Researcher: How does a binder grip exposed strands where greasy side chains lie among acidic ones and backbone groups need hydrogen-bond partners? That is the problem at this site on the Clostridiaceae sporulation protein YabP.

The target is: MEGEKNINRFDKHSIKLDARKKLELTGVVEVISFSEESVTLETCMGGLLIKGSNMKVSVLNVENGDMCIDGFINSLAYVSKDKTKKESILKKMFK

The starting 94-residue minibinder is: SSYLRSVVLNIPKGTELYPKLKEVRERLGLEFAIFQPGIGFEQKRPSEGVNRLSVFRVEENVKLLIQVRSKDEKIADEWFEKVKKVVEEVIINQ

The predicted pose of the binder on its target:
Amino acid sequence: MEGEKNINRFDKHSIKLDARKKLELTGVVEVISFSEESVTLETCMGGLLIKGSNMKVSVLNVENGDMCIDGFINSLAYVSKDKTKKESILKKMFK
Amino acid sequence: SSYLRSVVLNIPKGTELYPKLKEVRERLGLEFAIFQPGIGFEQKRPSEGVNRLSVFRVEENVKLLIQVRSKDEKIADEWFEKVKKVVEEVIINQ
């Protein structure tokens, strides 16, 4: 049972988008900013920029990294996590 | 690397949120704060960390997200307890 807790949680990011109105996310590490038009997150797979309208947070569990956003979703854009250094990505997102 | 401490608190119904967030900011000495109606956002930019307060609503409940990040784990713990205590005194336990 304890062996399951050795799984790298950075590999457990997922999204599910229903009808472009309900966005469910896992692996959310930190909420950088949010407004009705823009949400910026740090996830275990890198930074994520969400654009939309009338966006509201409906679920946020900081202990397990689950998040749900209700609103109209226009786009989701990741900052690459492949060979890009995490420090470089964080600098871009926080400046 | 950095250390993040987070908690979500329930804001009591009927709280005059903007004046209370302003008081929290003043007691903490935060130099930069961004306030948006219904979102609320405070940010301190010390050389090594940040304090962030975000207000959001889930149905009828107004919630406050506290996020404290620091490069040093002990400093993150100390700031988190300081921020949480001030928020509790000014907003939660009023």

Modeller: Every structure and binding outcome here is computed, not measured. The starting binder lays its own strands across the site, reaching from target Val29 to Phe34 and from target Val57 to Val62.

Researcher: Binder Ser6 rests against target Val62, while binder Glu42 has no lasting contact. Following S6K and E42Q, how does binding compare with the start?

Modeller: It is predicted to be better, making this the running best. The pose shifts, and Lys6 hydrogen-bonds to the backbone of target Val29 while still touching Val62. Lysine's reach may help, but although Gln42 makes no steady contact here, neither replacement is isolated.

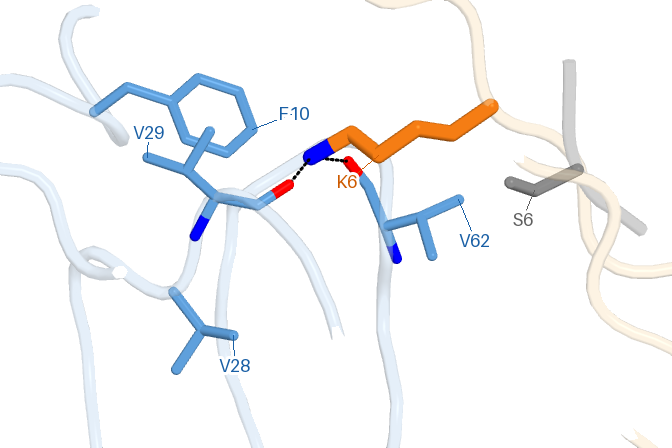
S6K, with the old side chain gray, the new one orange, and target Phe10, Val28, Val29 and Val62 blue. Each close-up shows one of several predicted models, with close polar atoms joined by dashes; only those that persist from model to model count as bonds in the text.

Researcher: Binder Phe56, on strand 4, packs against target Val57 and Leu60. Is F56A better, worse or the same as the running best?

Modeller: Far worse in the prediction, with no reliable binding pose. Removing the ring probably leaves a gap in the hydrophobic interface.

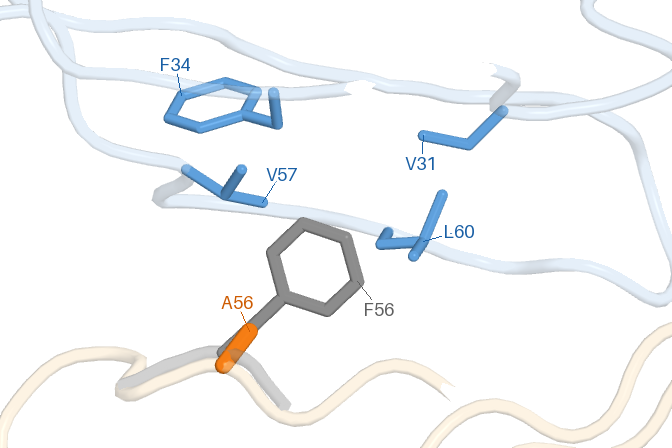
F56A laid onto the earlier pose, with target Val31, Phe34, Val57 and Leu60.

Researcher: Binder Leu4, on strand 1, touches target Val29 and Glu30; binder Lys44, in a loop, has no steady partner. Does L4T with K44Q sacrifice binding strength?

Modeller: Yes, predicted strength falls sharply, and the placement becomes uncertain. Threonine may be too short to replace leucine's packing, though K44Q could contribute.

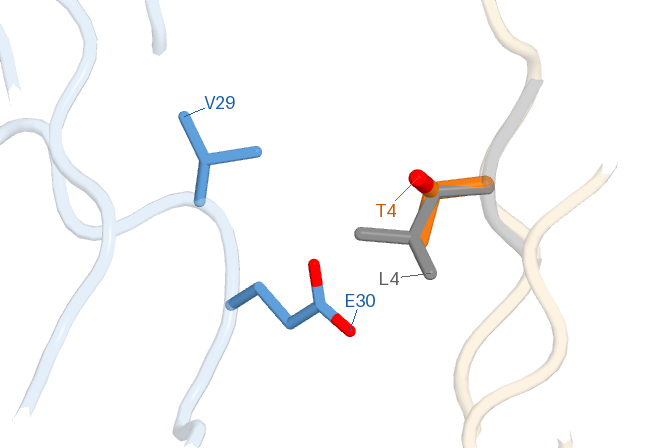
L4T laid onto the earlier pose, with target Val29 and Glu30.

Researcher: Besides that Leu4 contact, binder Arg52 forms a salt bridge with target Glu30 and leans on Ile32, while binder Val58 meets target Ser58. I only have budget for improvements. Does L4Y with R52H and V58F qualify?

Modeller: It doesn't; predicted binding drops steeply, leaving no dependable pose. Histidine is short and mostly neutral, and the other new rings may crowd the interface, but these effects cannot be separated.

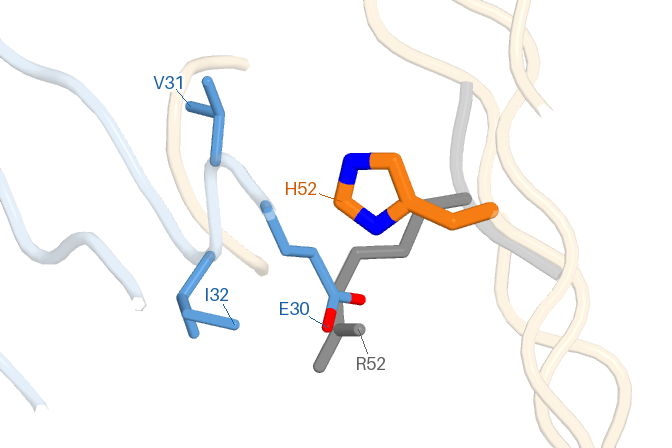
R52H laid onto the earlier pose, with target Glu30, Val31 and Ile32.

Researcher: Binder Lys6 spans the target's Val29 backbone and Val62. Is K6H expected to keep, gain or lose binding?

Modeller: It is expected to lose a great deal, and no convincing complex emerges. A short, rigid ring probably cannot follow lysine's path to that backbone.

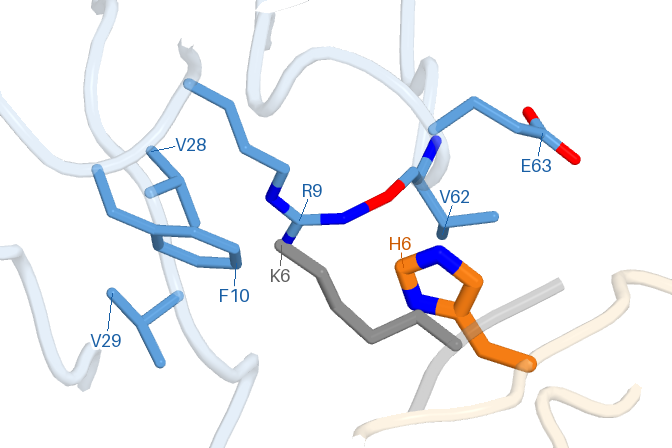
K6H, with target residues including Phe10, Val29 and Val62.

Researcher: Binder Val8, further along strand 1, also touches target Val62. Will V8Y let the binder engage more strongly?

Modeller: No, far less strongly as modelled, with no settled pose. Tyrosine may be too large for the space valine occupies.

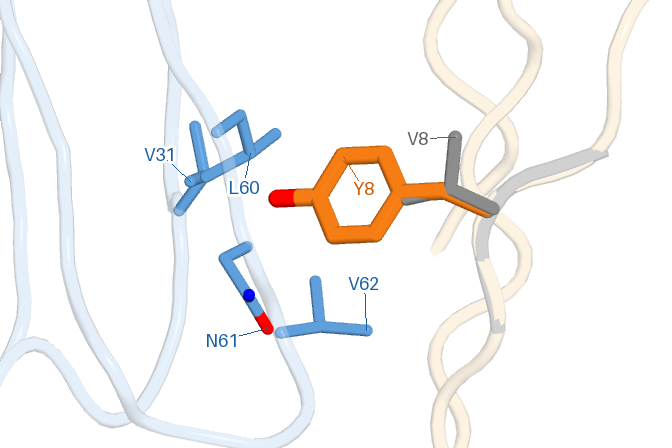
V8Y laid onto the earlier pose, with target Val31, Leu60, Asn61 and Val62.

Researcher: Binder Asn51, on strand 4, has no persistent target contact. Following N51E, how does binding compare with the running best?

Modeller: It is predicted to be better, so N51E carries forward. Glu51 has no steady contact either, but the pose shifts. Binder Phe56 trades target Val57 and Leu60 for Val31 and Ser33, and binder Val58 moves from target Ser58 to Val57. The contacts don't reveal why glutamate favors this arrangement.

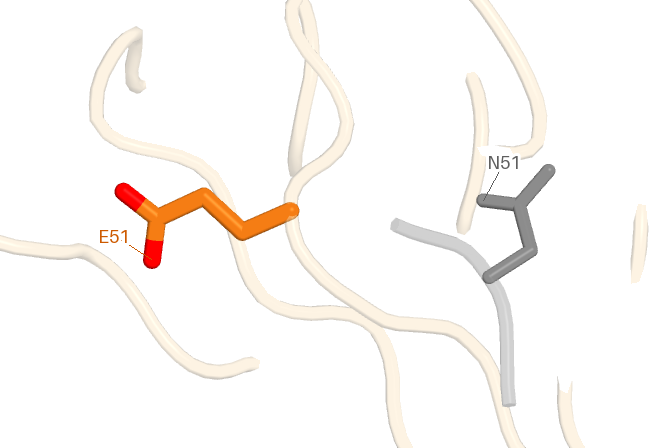
N51E, with the old binder laid onto the new pose and no target residue close enough to draw.

Researcher: The binder's loop residues Ile11 and Glu16 lack steady contacts, and its Gln36, on strand 2, grazes target Phe34 and Ser35. Is the I11V, E16D and Q36N variant better, worse or the same?

Modeller: Better, by prediction, and all three are kept. Asn36 only brushes target Ser35 and the others gain no contacts, so the improvement has no evident cause.

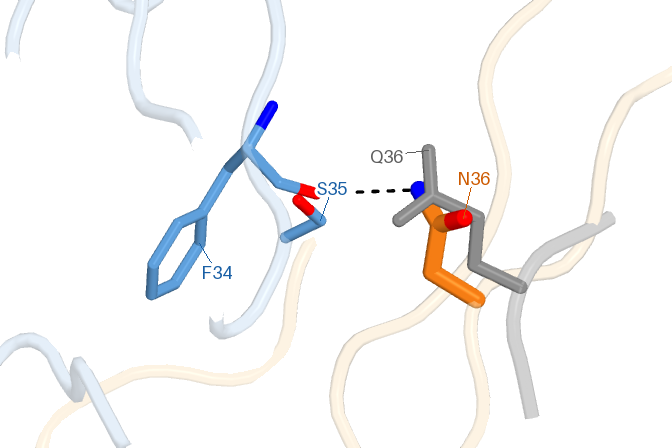
Q36N, with target Phe34 and Ser35.

Researcher: Binder Leu65, on strand 5, sits against target Val31 and Leu60; the binder's loop residues Gly38 and Asn61 have no regular partners. Do G38D, N61G and L65F together sacrifice strength?

Modeller: Yes, the computed loss is large, and the pose is unreliable. Phenylalanine may overfill leucine's space, or removing and adding glycines may disturb the loops.

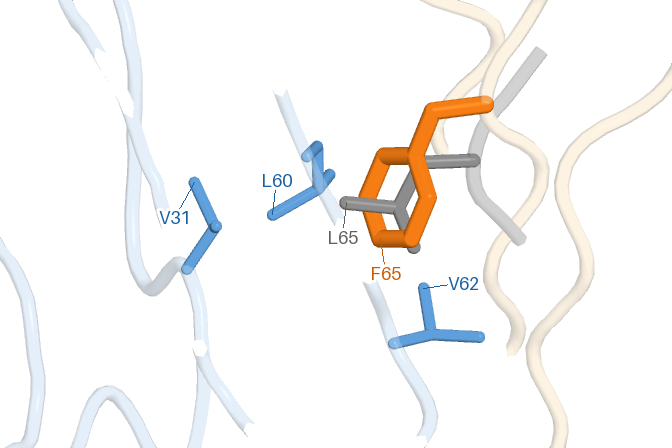
L65F, with target Val31, Leu60 and Val62.

Researcher: Binder Glu59, in a loop, pairs backbone to backbone with target Val57, touches Ser58 and Val59, and hydrogen-bonds to the Leu60 backbone. Binder Lys6 holds target Val29 and Val62, while binder Tyr18 has no steady contact. Does K6R with Y18Q and E59D qualify for my budget?

Modeller: It doesn't; modelled binding goes far down, without a trustworthy pose. Both interface replacements preserve charge but alter reach, which may spoil their hydrogen bonds. This variant cannot apportion the loss.

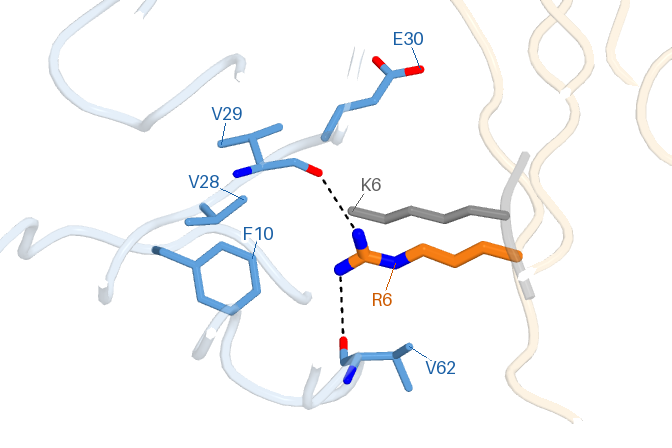
K6R, with target Phe10, Val28, Val29, Glu30 and Val62.

Researcher: Binder Ile39, on strand 3, covers target Phe34 and Ser35. Binder Arg52 engages target Glu30 and Ile32, and binder Glu60 skims target Lys56 and Val57. Should I39K with R52K and E60Q keep, gain or lose binding?

Modeller: A heavy loss is expected, with no clear placement. Putting a charge against target Phe34 could be costly, as could shortening the salt-bridging side chain, but neither is isolated.

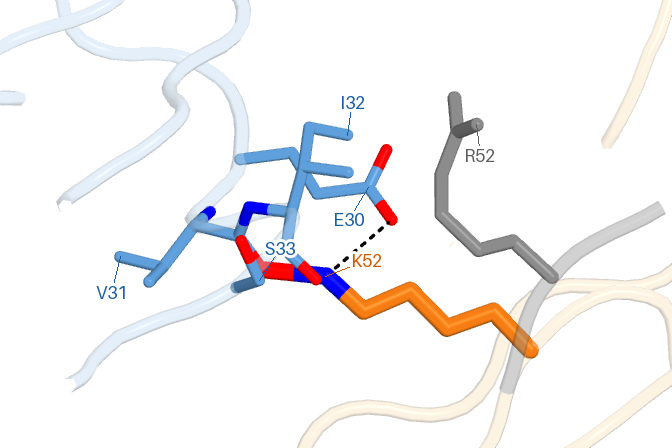
R52K, with target Glu30, Val31, Ile32 and Ser33.

Researcher: Binder Gln67, on strand 5, touches target Val31 and hydrogen-bonds to its backbone. Binder Val58 meets target Val57, and binder Arg52 has its salt bridge. Will R52K, V58F and Q67L together engage the target more strongly?

Modeller: No, much less strongly in the prediction, which finds no secure pose. Leucine's side chain cannot make glutamine's hydrogen bond. However, R52K and V58F each appear in another poorly faring variant, so any of the three could matter.

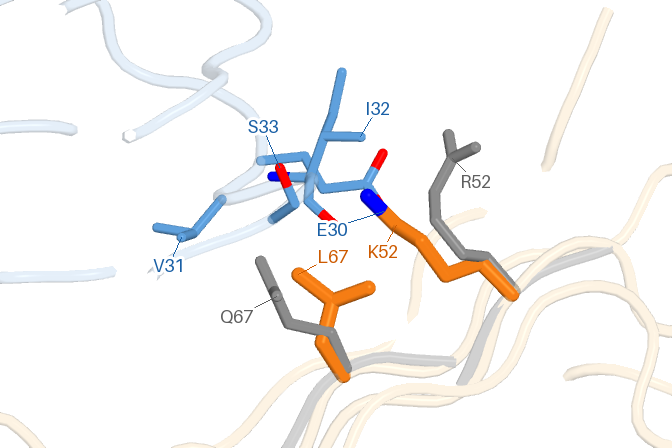
R52K and Q67L laid onto the earlier pose, with target Glu30, Val31, Ile32 and Ser33.

Researcher: Binder Glu59 runs along target Val57 through Leu60. Following E59R alone, how does binding compare with the running best?

Modeller: It is predicted to be far worse. Arg59 keeps the backbone pairing with target Val57 and the Ser58 contact, but loses Val59 and the bond to Leu60's backbone. Binder Val58 newly touches target Leu60, without compensating. Glutamate probably accepts a hydrogen bond from that backbone, which arginine's side chain cannot do.

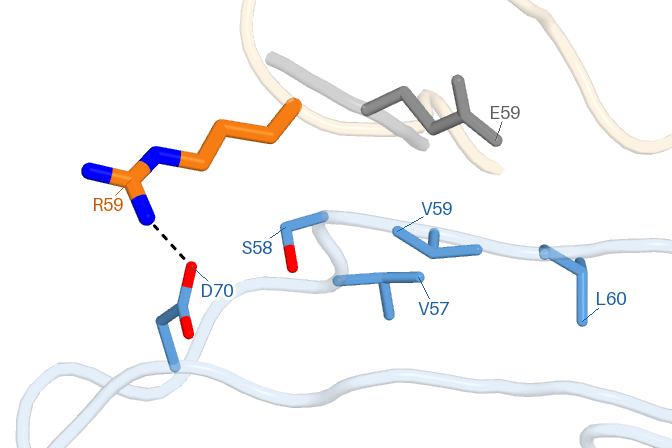
E59R, with target Val57, Ser58, Val59, Leu60 and Asp70.

Researcher: Binder Ile39 lies against target Phe34 and Ser35, and binder Phe56 against target Val31, Ser33 and Phe34. Is I39V with F56T better, worse or the same?

Modeller: Far worse as computed, with the pose unresolved. Both side chains shrink, plausibly uncovering target Phe34, consistent with the loss from F56A.

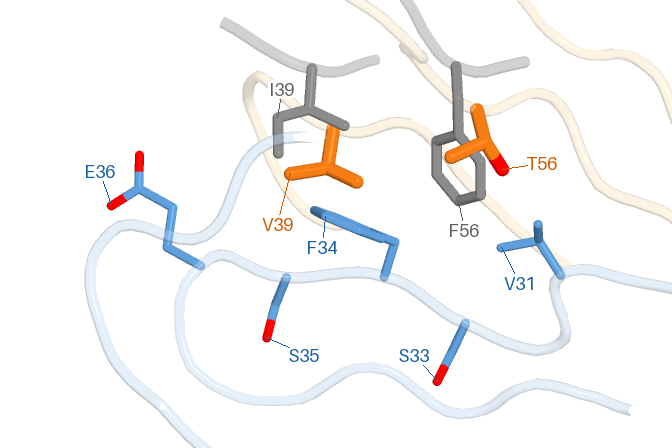
I39V and F56T, with target Val31, Ser33, Phe34, Ser35 and Glu36.

Researcher: Binder Lys6 bonds to target Val29 and touches Val62, while binder Glu60 grazes target Lys56 and Val57. Does K6M with E60D sacrifice strength?

Modeller: Yes, predicted strength falls. Met6 still touches target Val62 but lacks the hydrogen bond, and Asp60 brushes only target Val57. Methionine seems to mimic lysine's flexible stem without its charged tip, though E60D may share responsibility.

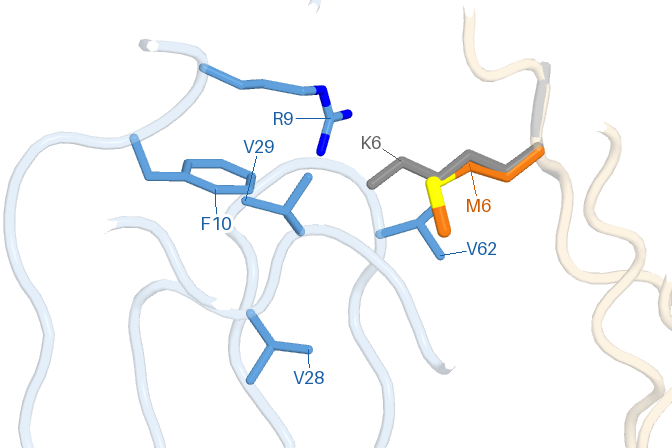
K6M, with target Arg9, Phe10, Val28, Val29 and Val62.

Researcher: K6R alone replaces that same lysine beside target Val29 and Val62. Does it qualify as an improvement?

Modeller: It doesn't; predicted binding falls greatly, and no firm pose remains. Positive charge alone appears insufficient, perhaps because arginine's broad tip fits poorly where lysine's compact one sits.

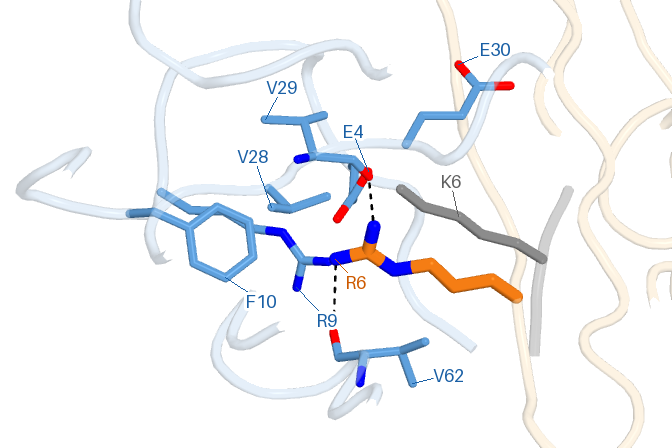
K6R, with target residues including Phe10, Val29, Glu30 and Val62.

Researcher: Binder Arg52 pairs with target Glu30 and rests on Ile32. Is R52N expected to keep, gain or lose binding?

Modeller: It is expected to lose binding. Asn52 scarcely reaches either residue, suggesting that a short, neutral amide replaces neither arginine's charge nor its packing.

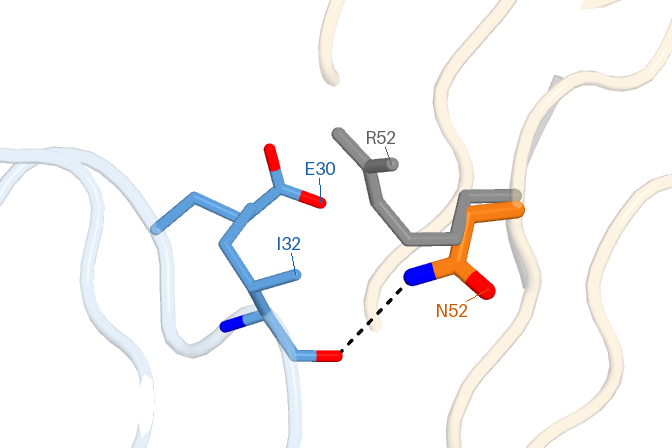
R52N, with target Glu30 and Ile32.

Researcher: Binder Tyr18, in helix 1, makes no sustained target contact. Will Y18D let the binder engage more strongly?

Modeller: Yes, more strongly by prediction, and it becomes the running best. Asp18 also lacks steady contact, while binder Ile39 gains packing against target Glu36. Any effect appears indirect, and the contacts leave its mechanism unexplained.

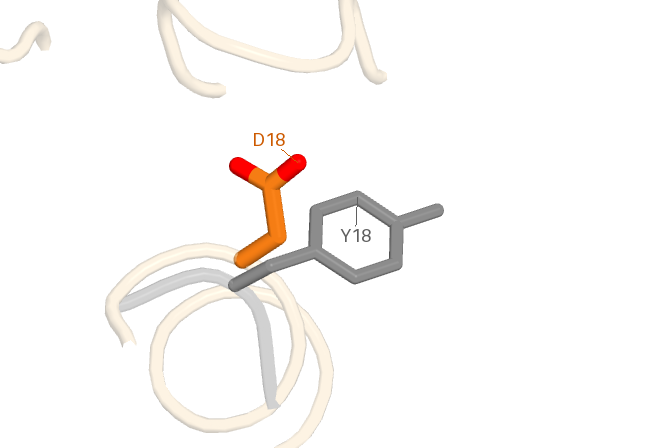
Y18D, with no target residue close enough to draw.

Researcher: Which design is best overall?

Modeller: That last variant, predicted to bind far better than the start. It carries S6K, I11V, E16D, Y18D, Q36N, E42Q and N51E, and its interface is modelled with confidence.

Its sequence is: SSYLRKVVLNVPKGTDLDPKLKEVRERLGLEFAIFNPGIGFQQKRPSEGVERLSVFRVEENVKLLIQVRSKDEKIADEWFEKVKKVVEEVIINQ

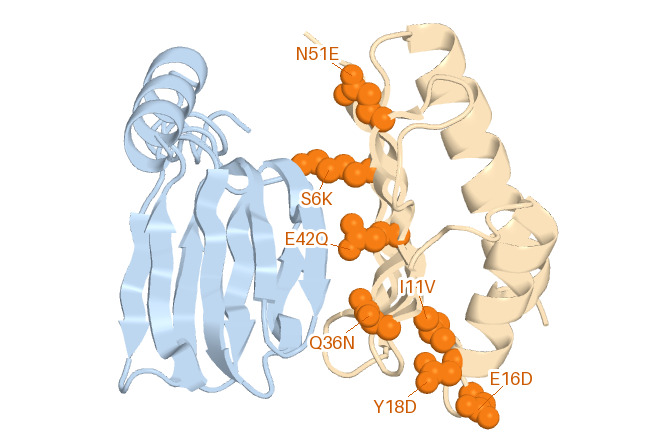
The final complex, with the target pale blue, the binder pale orange and side chains that differ from the start as orange spheres.

Researcher: What does this target want from a binder?

Modeller: The predictions favor closely sized hydrophobic side chains. Binder Phe56 and Ile39 cover the region around target Phe34, and binder Leu65 meets target Val31 and Leu60. The binder's Leu4, Val8 and Val58 rest on target Val29, Val62 and Val57, respectively.

They also favor polar groups that reach the target's backbone: binder Lys6 to Val29, Gln67 to Val31, and Glu59 to Val57 and Leu60. In the final model, binder Asn36 and Gln42 also bond to the backbones of target Phe34 and Ile32, respectively. Long, positive side chains meet the acids, with binder Arg52 and Arg69 pairing with target Glu30, and Arg69 also with target Glu42.

Single replacements argue against stripping the ring from binder position 56, putting a bulky ring at 8, shortening and neutralizing 52, reversing the charge at 59, or exchanging Lys6 even for arginine. The predictions favor preserving these contacts while exploring positions outside the interface, where acidic residues at 18 and 51 each improve computed binding.